# Minibinder mutations against a response regulator receiver protein

Target, a response regulator receiver protein or one domain of it: MEKKLLNILAIGRNAEIMQVMQRLINVPGKWTGTAVLTNEEAIATARKASFDLALLCAGINTEEENILKEALQQIDPAIIVIRHYGGGSGLLENEILAALAPQKA

Starting minibinder: GPLSDARFTEDELREAAEAFLASLRREPPAGESLEAAARRFFDLFGYDFRLAGQPEYQRIHREQLRRFRELVEELQ

Structure prediction before any mutation:
């Protein structure tokens, strides 16, 4: 049985924090991820590749969040956009799993 | 429990400290003390403001910030 790798786009503002995020969202056999630092980079990246999930990381305010959700969903209506609220790798995994476990309806 | 998911592991705190030091080398703080810069970076790295109203989370955050600062000193 082959398991599809989850493709993750993570958007944040601090280069060094997003390098850590880049490592956390690349888990062999499970997640493949790309970390970007600007809305423009996120949109350009989402046009070039398919992503299952977008993570809005620290430093993105509500106005930017709304702009990003709208733009990303216009590119791919199926993309799931969630906010990452910090914490360790356990919280990140729980956030991702919760987003992928739909309303069970 | 839910607050245990908000904890960083020792390796994660060390990784955050390494990232902070790398950030300082790229962009040294202007007019900000090292202590203030470290706190600002750590909060940007992993402060979950949804939990900010919980005294238990505040205790965890203070403990982890203290450990983070120790690791920054060790790695300098």

All structures and binding outcomes described here were predicted by a computer model rather than measured.

## Step 1: F45L

With F45L, the binder outperformed the starting design in silico and became the baseline. Position 45, on the binder's second helix, lay against the target's I17 and V20, and leucine kept both partners. A smaller, more flexible hydrocarbon may have fitted this aliphatic patch better than a rigid ring. Elsewhere, binder S23 lost its hydrogen bond to target E16 and binder D48 came near the similarly charged target E95, yet neither change prevented the improvement.

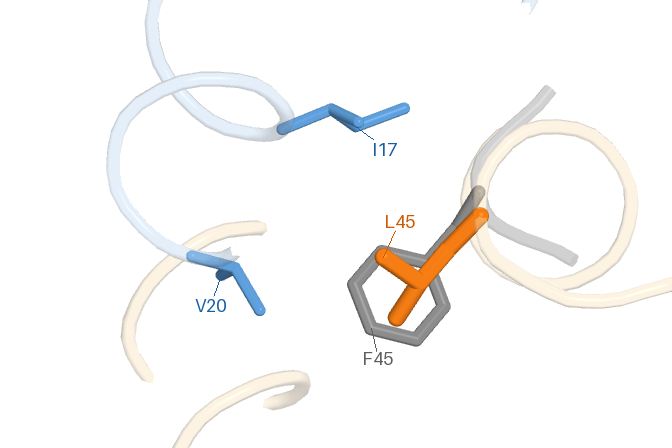
F45L beside target I17 and V20, with the old side chain in gray, the new one in orange and target residues in blue. In every panel, a dashed line is a polar contact in that particular model; the text goes by what most predictions agree on, which may be fewer bonds.

## Step 2: E15K

E15K underperformed the baseline in silico by a wide margin. On the binder's first helix, E15 had touched target V20 and formed a salt bridge with target R23. Lysine still reached R23 but lost the bridge and the V20 contact. Placing a positive charge beside an arginine probably made matters worse than simply removing the attraction.

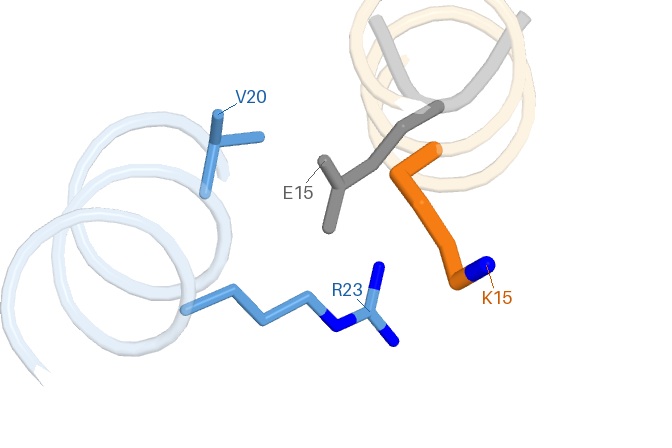
E15K with target V20 and R23.

## Step 3: E15Q and R50A

Together, E15Q and R50A underperformed badly in silico, and the model could not place the binder reliably. The mutations removed the charges behind the salt bridges from binder E15 to target R23 and from binder R50 to target E95. Alanine also lacked the long side chain that R50, in a binder loop, had laid against target Y85. Either mutation, or both, could have caused the decline.

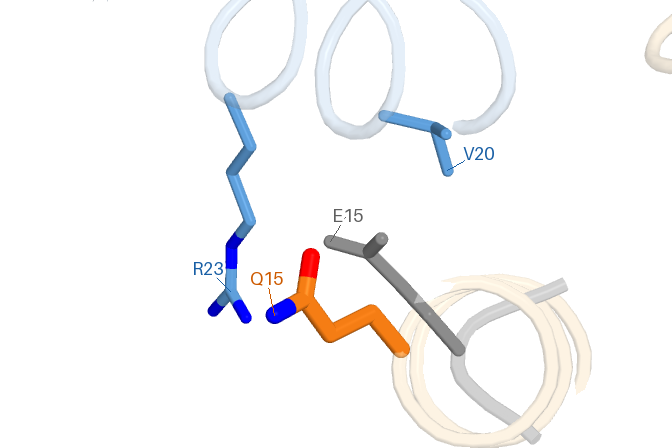
E15Q with target V20 and R23.

## Step 4: D48G

The loop mutation D48G fell far short of the baseline in silico. D48 had rested against target Y85, close to target E95, so removing its negative charge might have seemed helpful. Glycine did form a backbone hydrogen bond with Y85, but binder G46 lost its backbone bond to target G87, and R50 lost its bridge to E95. A more flexible loop may have held these neighbours less well.

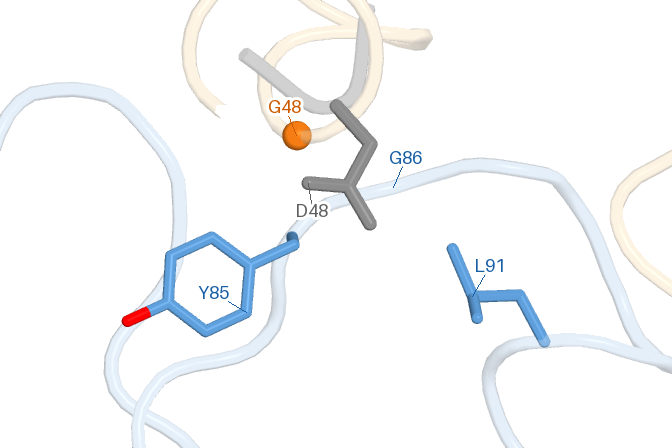
D48G with target Y85, G86 and L91.

## Step 5: R50H

R50H also underperformed heavily in silico. Histidine preserved the contact with target Y85 but, being shorter and mostly uncharged, did not replace arginine's salt bridge to target E95. Binder D48 no longer sat near E95, which evidently was not enough to compensate. The result suggested that the long, positive side chain mattered beyond its contact with the tyrosine.

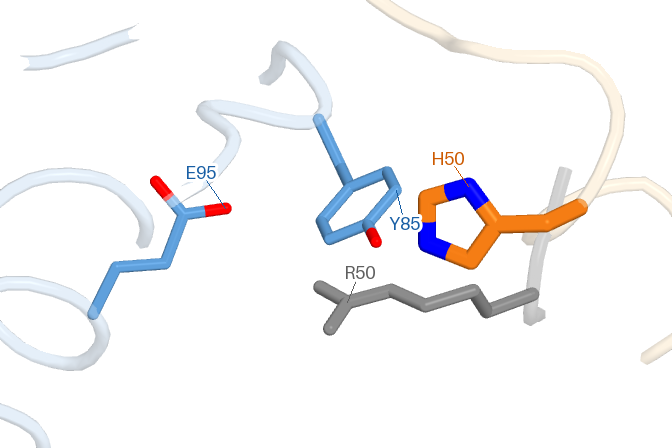
R50H with target Y85 and E95.

## Step 6: F41A

Trimming the second helix with F41A left the design far behind the baseline in silico, without a dependable bound arrangement. The phenylalanine had covered target E16 and I17. A methyl group could hardly fill that space, so the mutation probably removed an important piece of the hydrophobic interface, and it may have loosened the binder's own fold as well.

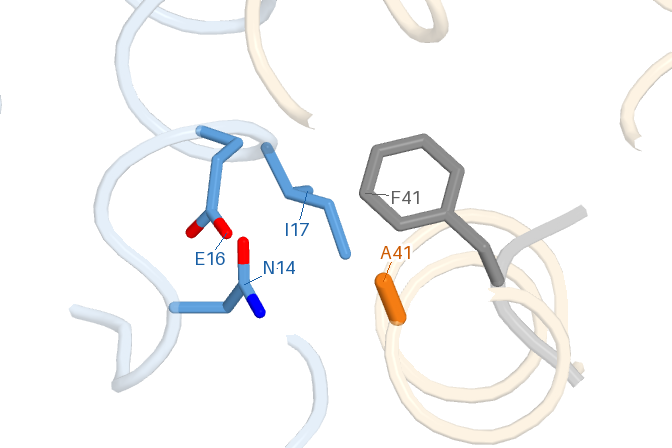
F41A with target N14, E16 and I17.

## Step 7: G46I and D48K

The pair G46I and D48K sharply underperformed in silico. In this binder loop, I46 touched target G87 but lacked the backbone hydrogen bond that glycine had made to it, while K48 found no lasting partner in place of target Y85. New contacts from binder D5 to target L91 and from binder Y47 to Y85 did not make up the difference. A branched residue may have restricted the loop's backbone, though its effect could not be separated from the charge reversal.

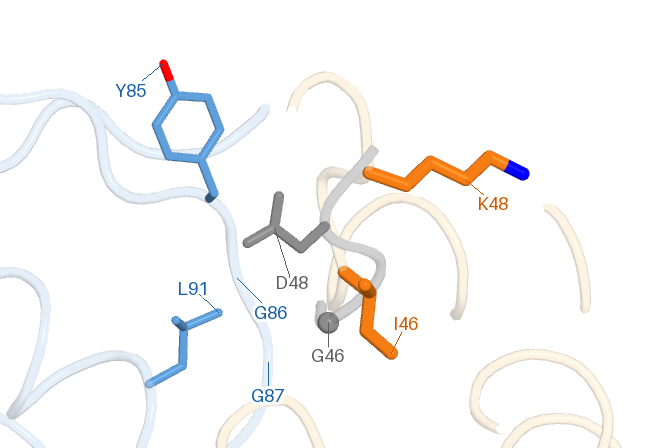
G46I and D48K with target Y85, G86, G87 and L91.

## Step 8: L44I

L44I underperformed in silico, plainly though less severely than the preceding mutations. From the second helix, leucine had spanned target I17 and A58, whereas isoleucine reached only I17. The two side chains are the same size, but isoleucine branches closer to the backbone, which probably cost it the reach to A58.

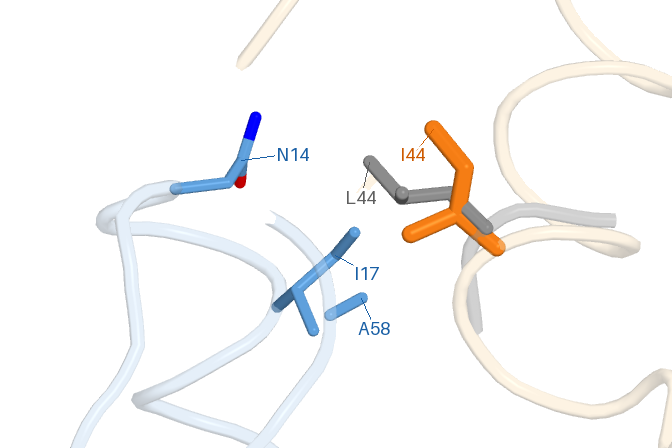
L44I with target N14, I17 and A58.

## Step 9: A19G and L45R

Combining A19G with L45R produced a variant that underperformed greatly in silico and had no trustworthy docking position. Binder A19 had touched target E16, and binder L45 had covered target I17 and V20. Glycine tends to destabilize a helix, and arginine brought a charge to a hydrophobic patch. Both were plausible liabilities, and this step did not distinguish them.

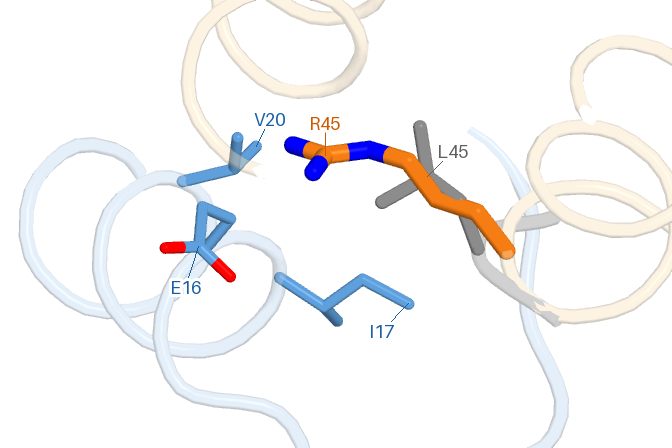
L45R with target E16, I17 and V20, shown with the variant laid onto the earlier design's pose.

## Step 10: F8I

In silico, F8I underperformed the baseline by a long way. F8, in the loop near the binder's N terminus, had lain across target G87 and G88, and isoleucine retained only G87. Glycines leave their backbone exposed, and a flat ring probably covered that surface better than a compact, branched side chain could.

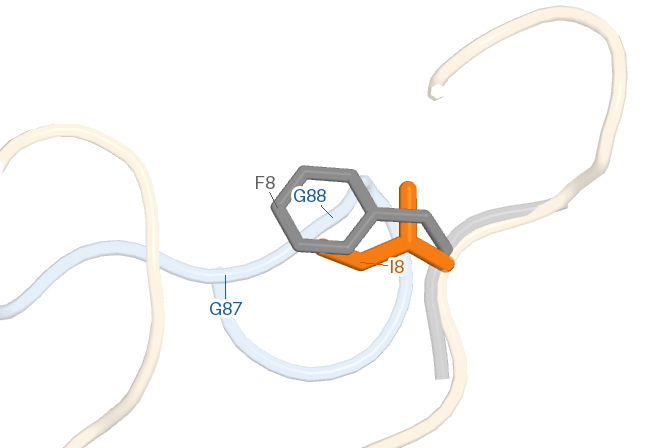
F8I with target G87 and G88.

## Step 11: F8W

F8W outperformed the baseline in silico and was carried forward alongside F45L. Tryptophan touched the same target residues as phenylalanine, G87 and G88, so no new partner accounted for the gain. Taken with the isoleucine result, it suggested that this stretch of exposed backbone favored a broad aromatic face.

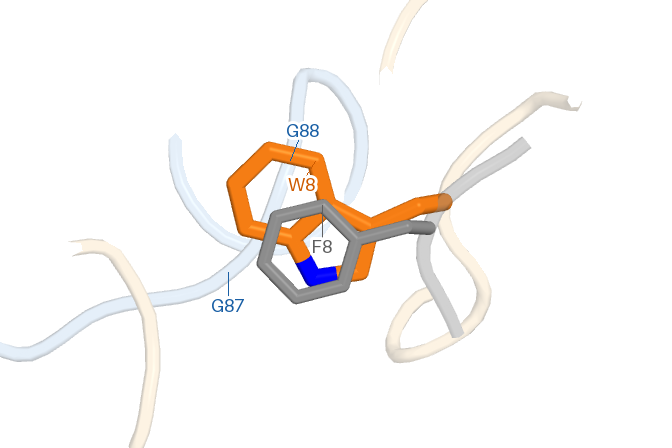
F8W with target G87 and G88.

## Step 12: L45I

Conservative as it looked, L45I underperformed steeply in silico. Isoleucine still met target I17 and V20, but binder E12 lost contact with target L24 and binder F41 with target E16, while binder E15 gained a contact with V20. Branching near the backbone may have altered how the helices sat on the target. Since leucine had also beaten phenylalanine here, shape appeared to matter as much as hydrophobicity.

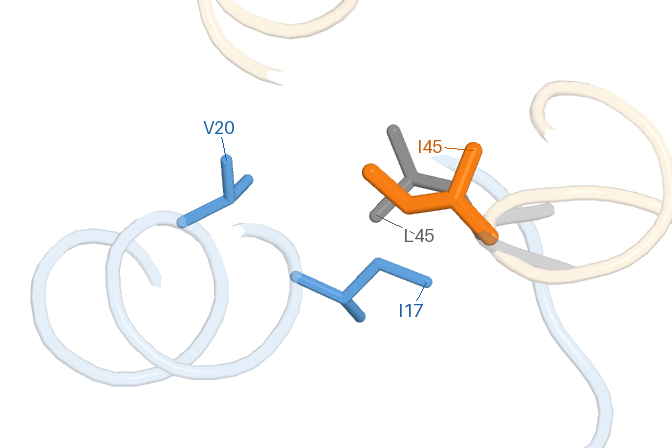
L45I with target I17 and V20.

## Step 13: R26A

A large drop in silico followed R26A. The arginine, on the binder's first helix, had formed a salt bridge with target E16, which alanine only grazed. Binder D5 picked up a contact with target N94, but losing the charge pair probably outweighed it.

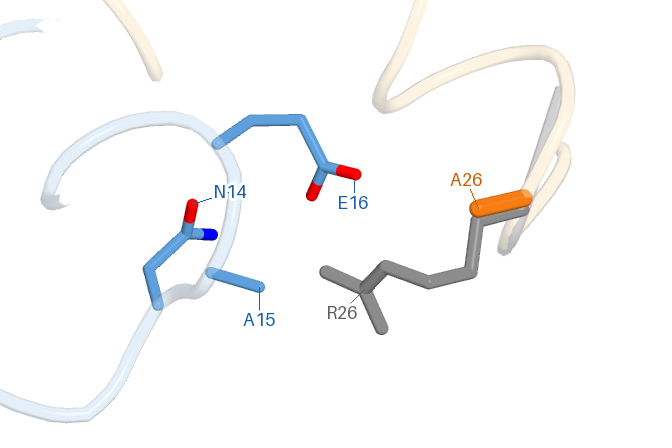
R26A with target N14, A15 and E16.

## Step 14: D5S and L44F

The design carrying D5S and L44F underperformed the baseline considerably in silico. Like aspartate, serine in the N-terminal loop touched target G90 and hydrogen bonded to the target's L91 backbone and N94. F44 likewise kept leucine's partners, target I17 and A58. The contacts did not explain the result, and neither mutation could be singled out.

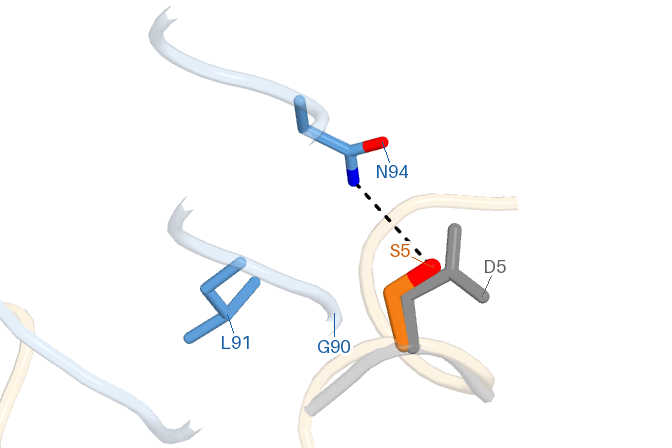
D5S with target G90, L91 and N94.

## Step 15: D48M

D48M underperformed strongly in silico. Methionine lay against target Y85, made a backbone hydrogen bond to it and removed the negative charge near target E95. However, the binder shifted, losing the contacts from its A6 to target L91, its A19 to target E16 and its R50 to Y85. Every replacement of D48 had now fared poorly, once in a paired mutation, suggesting that aspartate helped organize the loop despite its acidic neighbour.

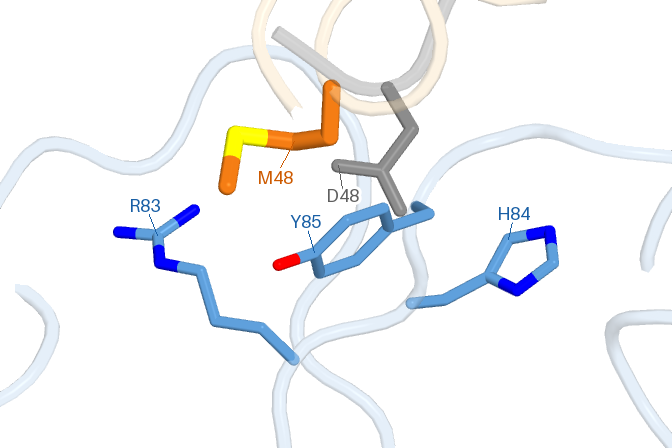
D48M with target R83, H84 and Y85, shown with the old binder laid onto the new pose.

## Step 16: A6Q

With A6Q, the binder again underperformed by a large margin in silico. Alanine in the N-terminal loop had sat against target L91, whereas glutamine hardly engaged it, and the bridge from binder R50 to target E95 disappeared. The longer, polar side chain may have suited the leucine poorly and disturbed the nearby interface.

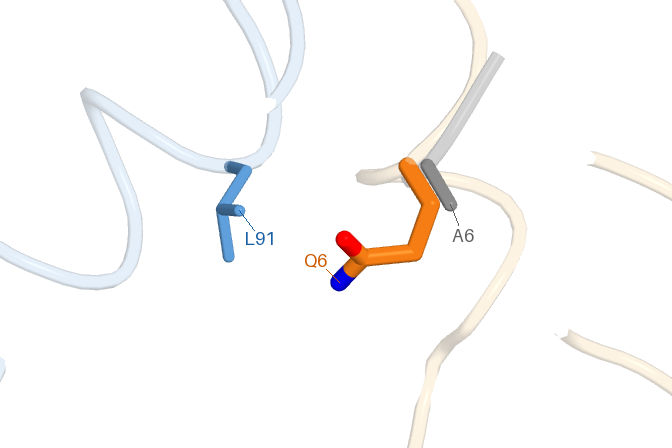
A6Q with target L91.

## Step 17: R7F and E15N

R7F with E15N outperformed the baseline in silico, and both mutations were kept. Binder R7 had had no persistent target partner, but F7 lay against target L91 and made backbone hydrogen bonds with target S89 and G90. The loop appeared to reseat: binder W8 gained target V20 and L24, while binder D5 lost its G90 contact and L91 backbone bond, and binder A6 left L91.

N15 still touched target R23 without a salt bridge, so that bridge was dispensable in this setting. Unlike lysine, asparagine placed no positive charge beside the arginine. The new contacts around F7 offered a plausible explanation for the gain, but neither mutation was tested alone.

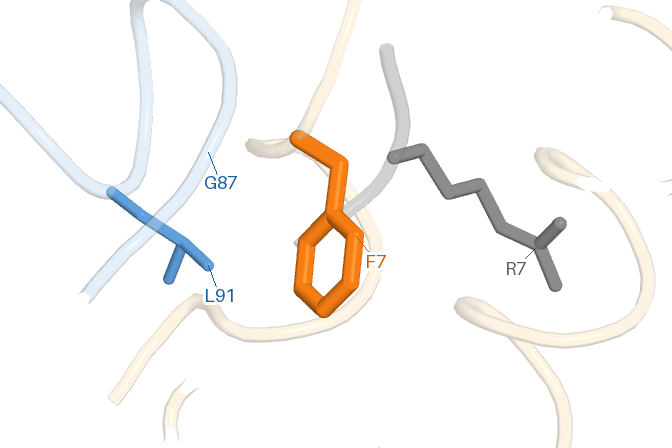
R7F with target G87 and L91.

## The resulting design

The best design of the run carried R7F, F8W, E15N and F45L. It far outperformed the starting binder in silico, and its interface was predicted with confidence.

Final sequence: GPLSDAFWTEDELRNAAEAFLASLRREPPAGESLEAAARRFFDLLGYDFRLAGQPEYQRIHREQLRRFRELVEELQ

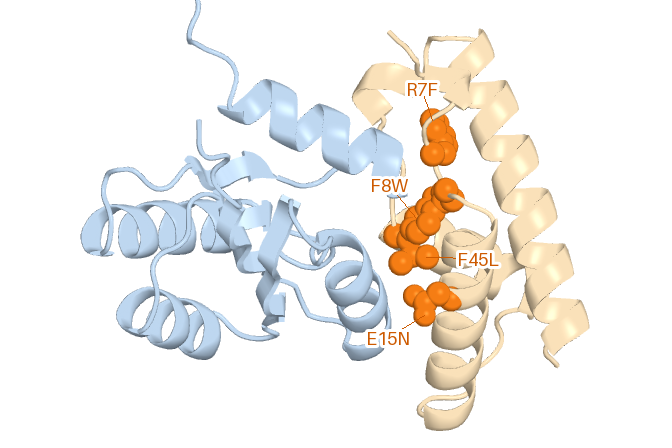
The whole final complex, with the target in pale blue, the binder in pale orange and side chains that differ from the start as orange spheres.

## What this target wants from a binder

The predictions favored closely fitted hydrophobic side chains over the target's I17, V20 and A58, supplied by phenylalanine at binder position 41 and leucines at 44 and 45. Over target G87 and G88 they favored a broad aromatic residue at position 8, with tryptophan the best tried. The best design also covered target L91 with F7 and hydrogen bonded to target S89 through E12, although the separate value of each was untested.

Around these surfaces, the predictions favored arginines at binder positions 26 and 50, paired with target E16 and E95, and an intact binder loop containing G46 and D48 beside target G87 and Y85. Facing target R23, position 15 could be acidic or, alongside F7, a neutral asparagine.

They disfavored lysine at position 15, alanine at 41, glutamine at 6, isoleucine at 8, 44 or 45, and the replacements tried for R26, D48 and R50. Keeping the same contact partners was often not enough to preserve predicted binding, which seemed to depend on side-chain shape as well.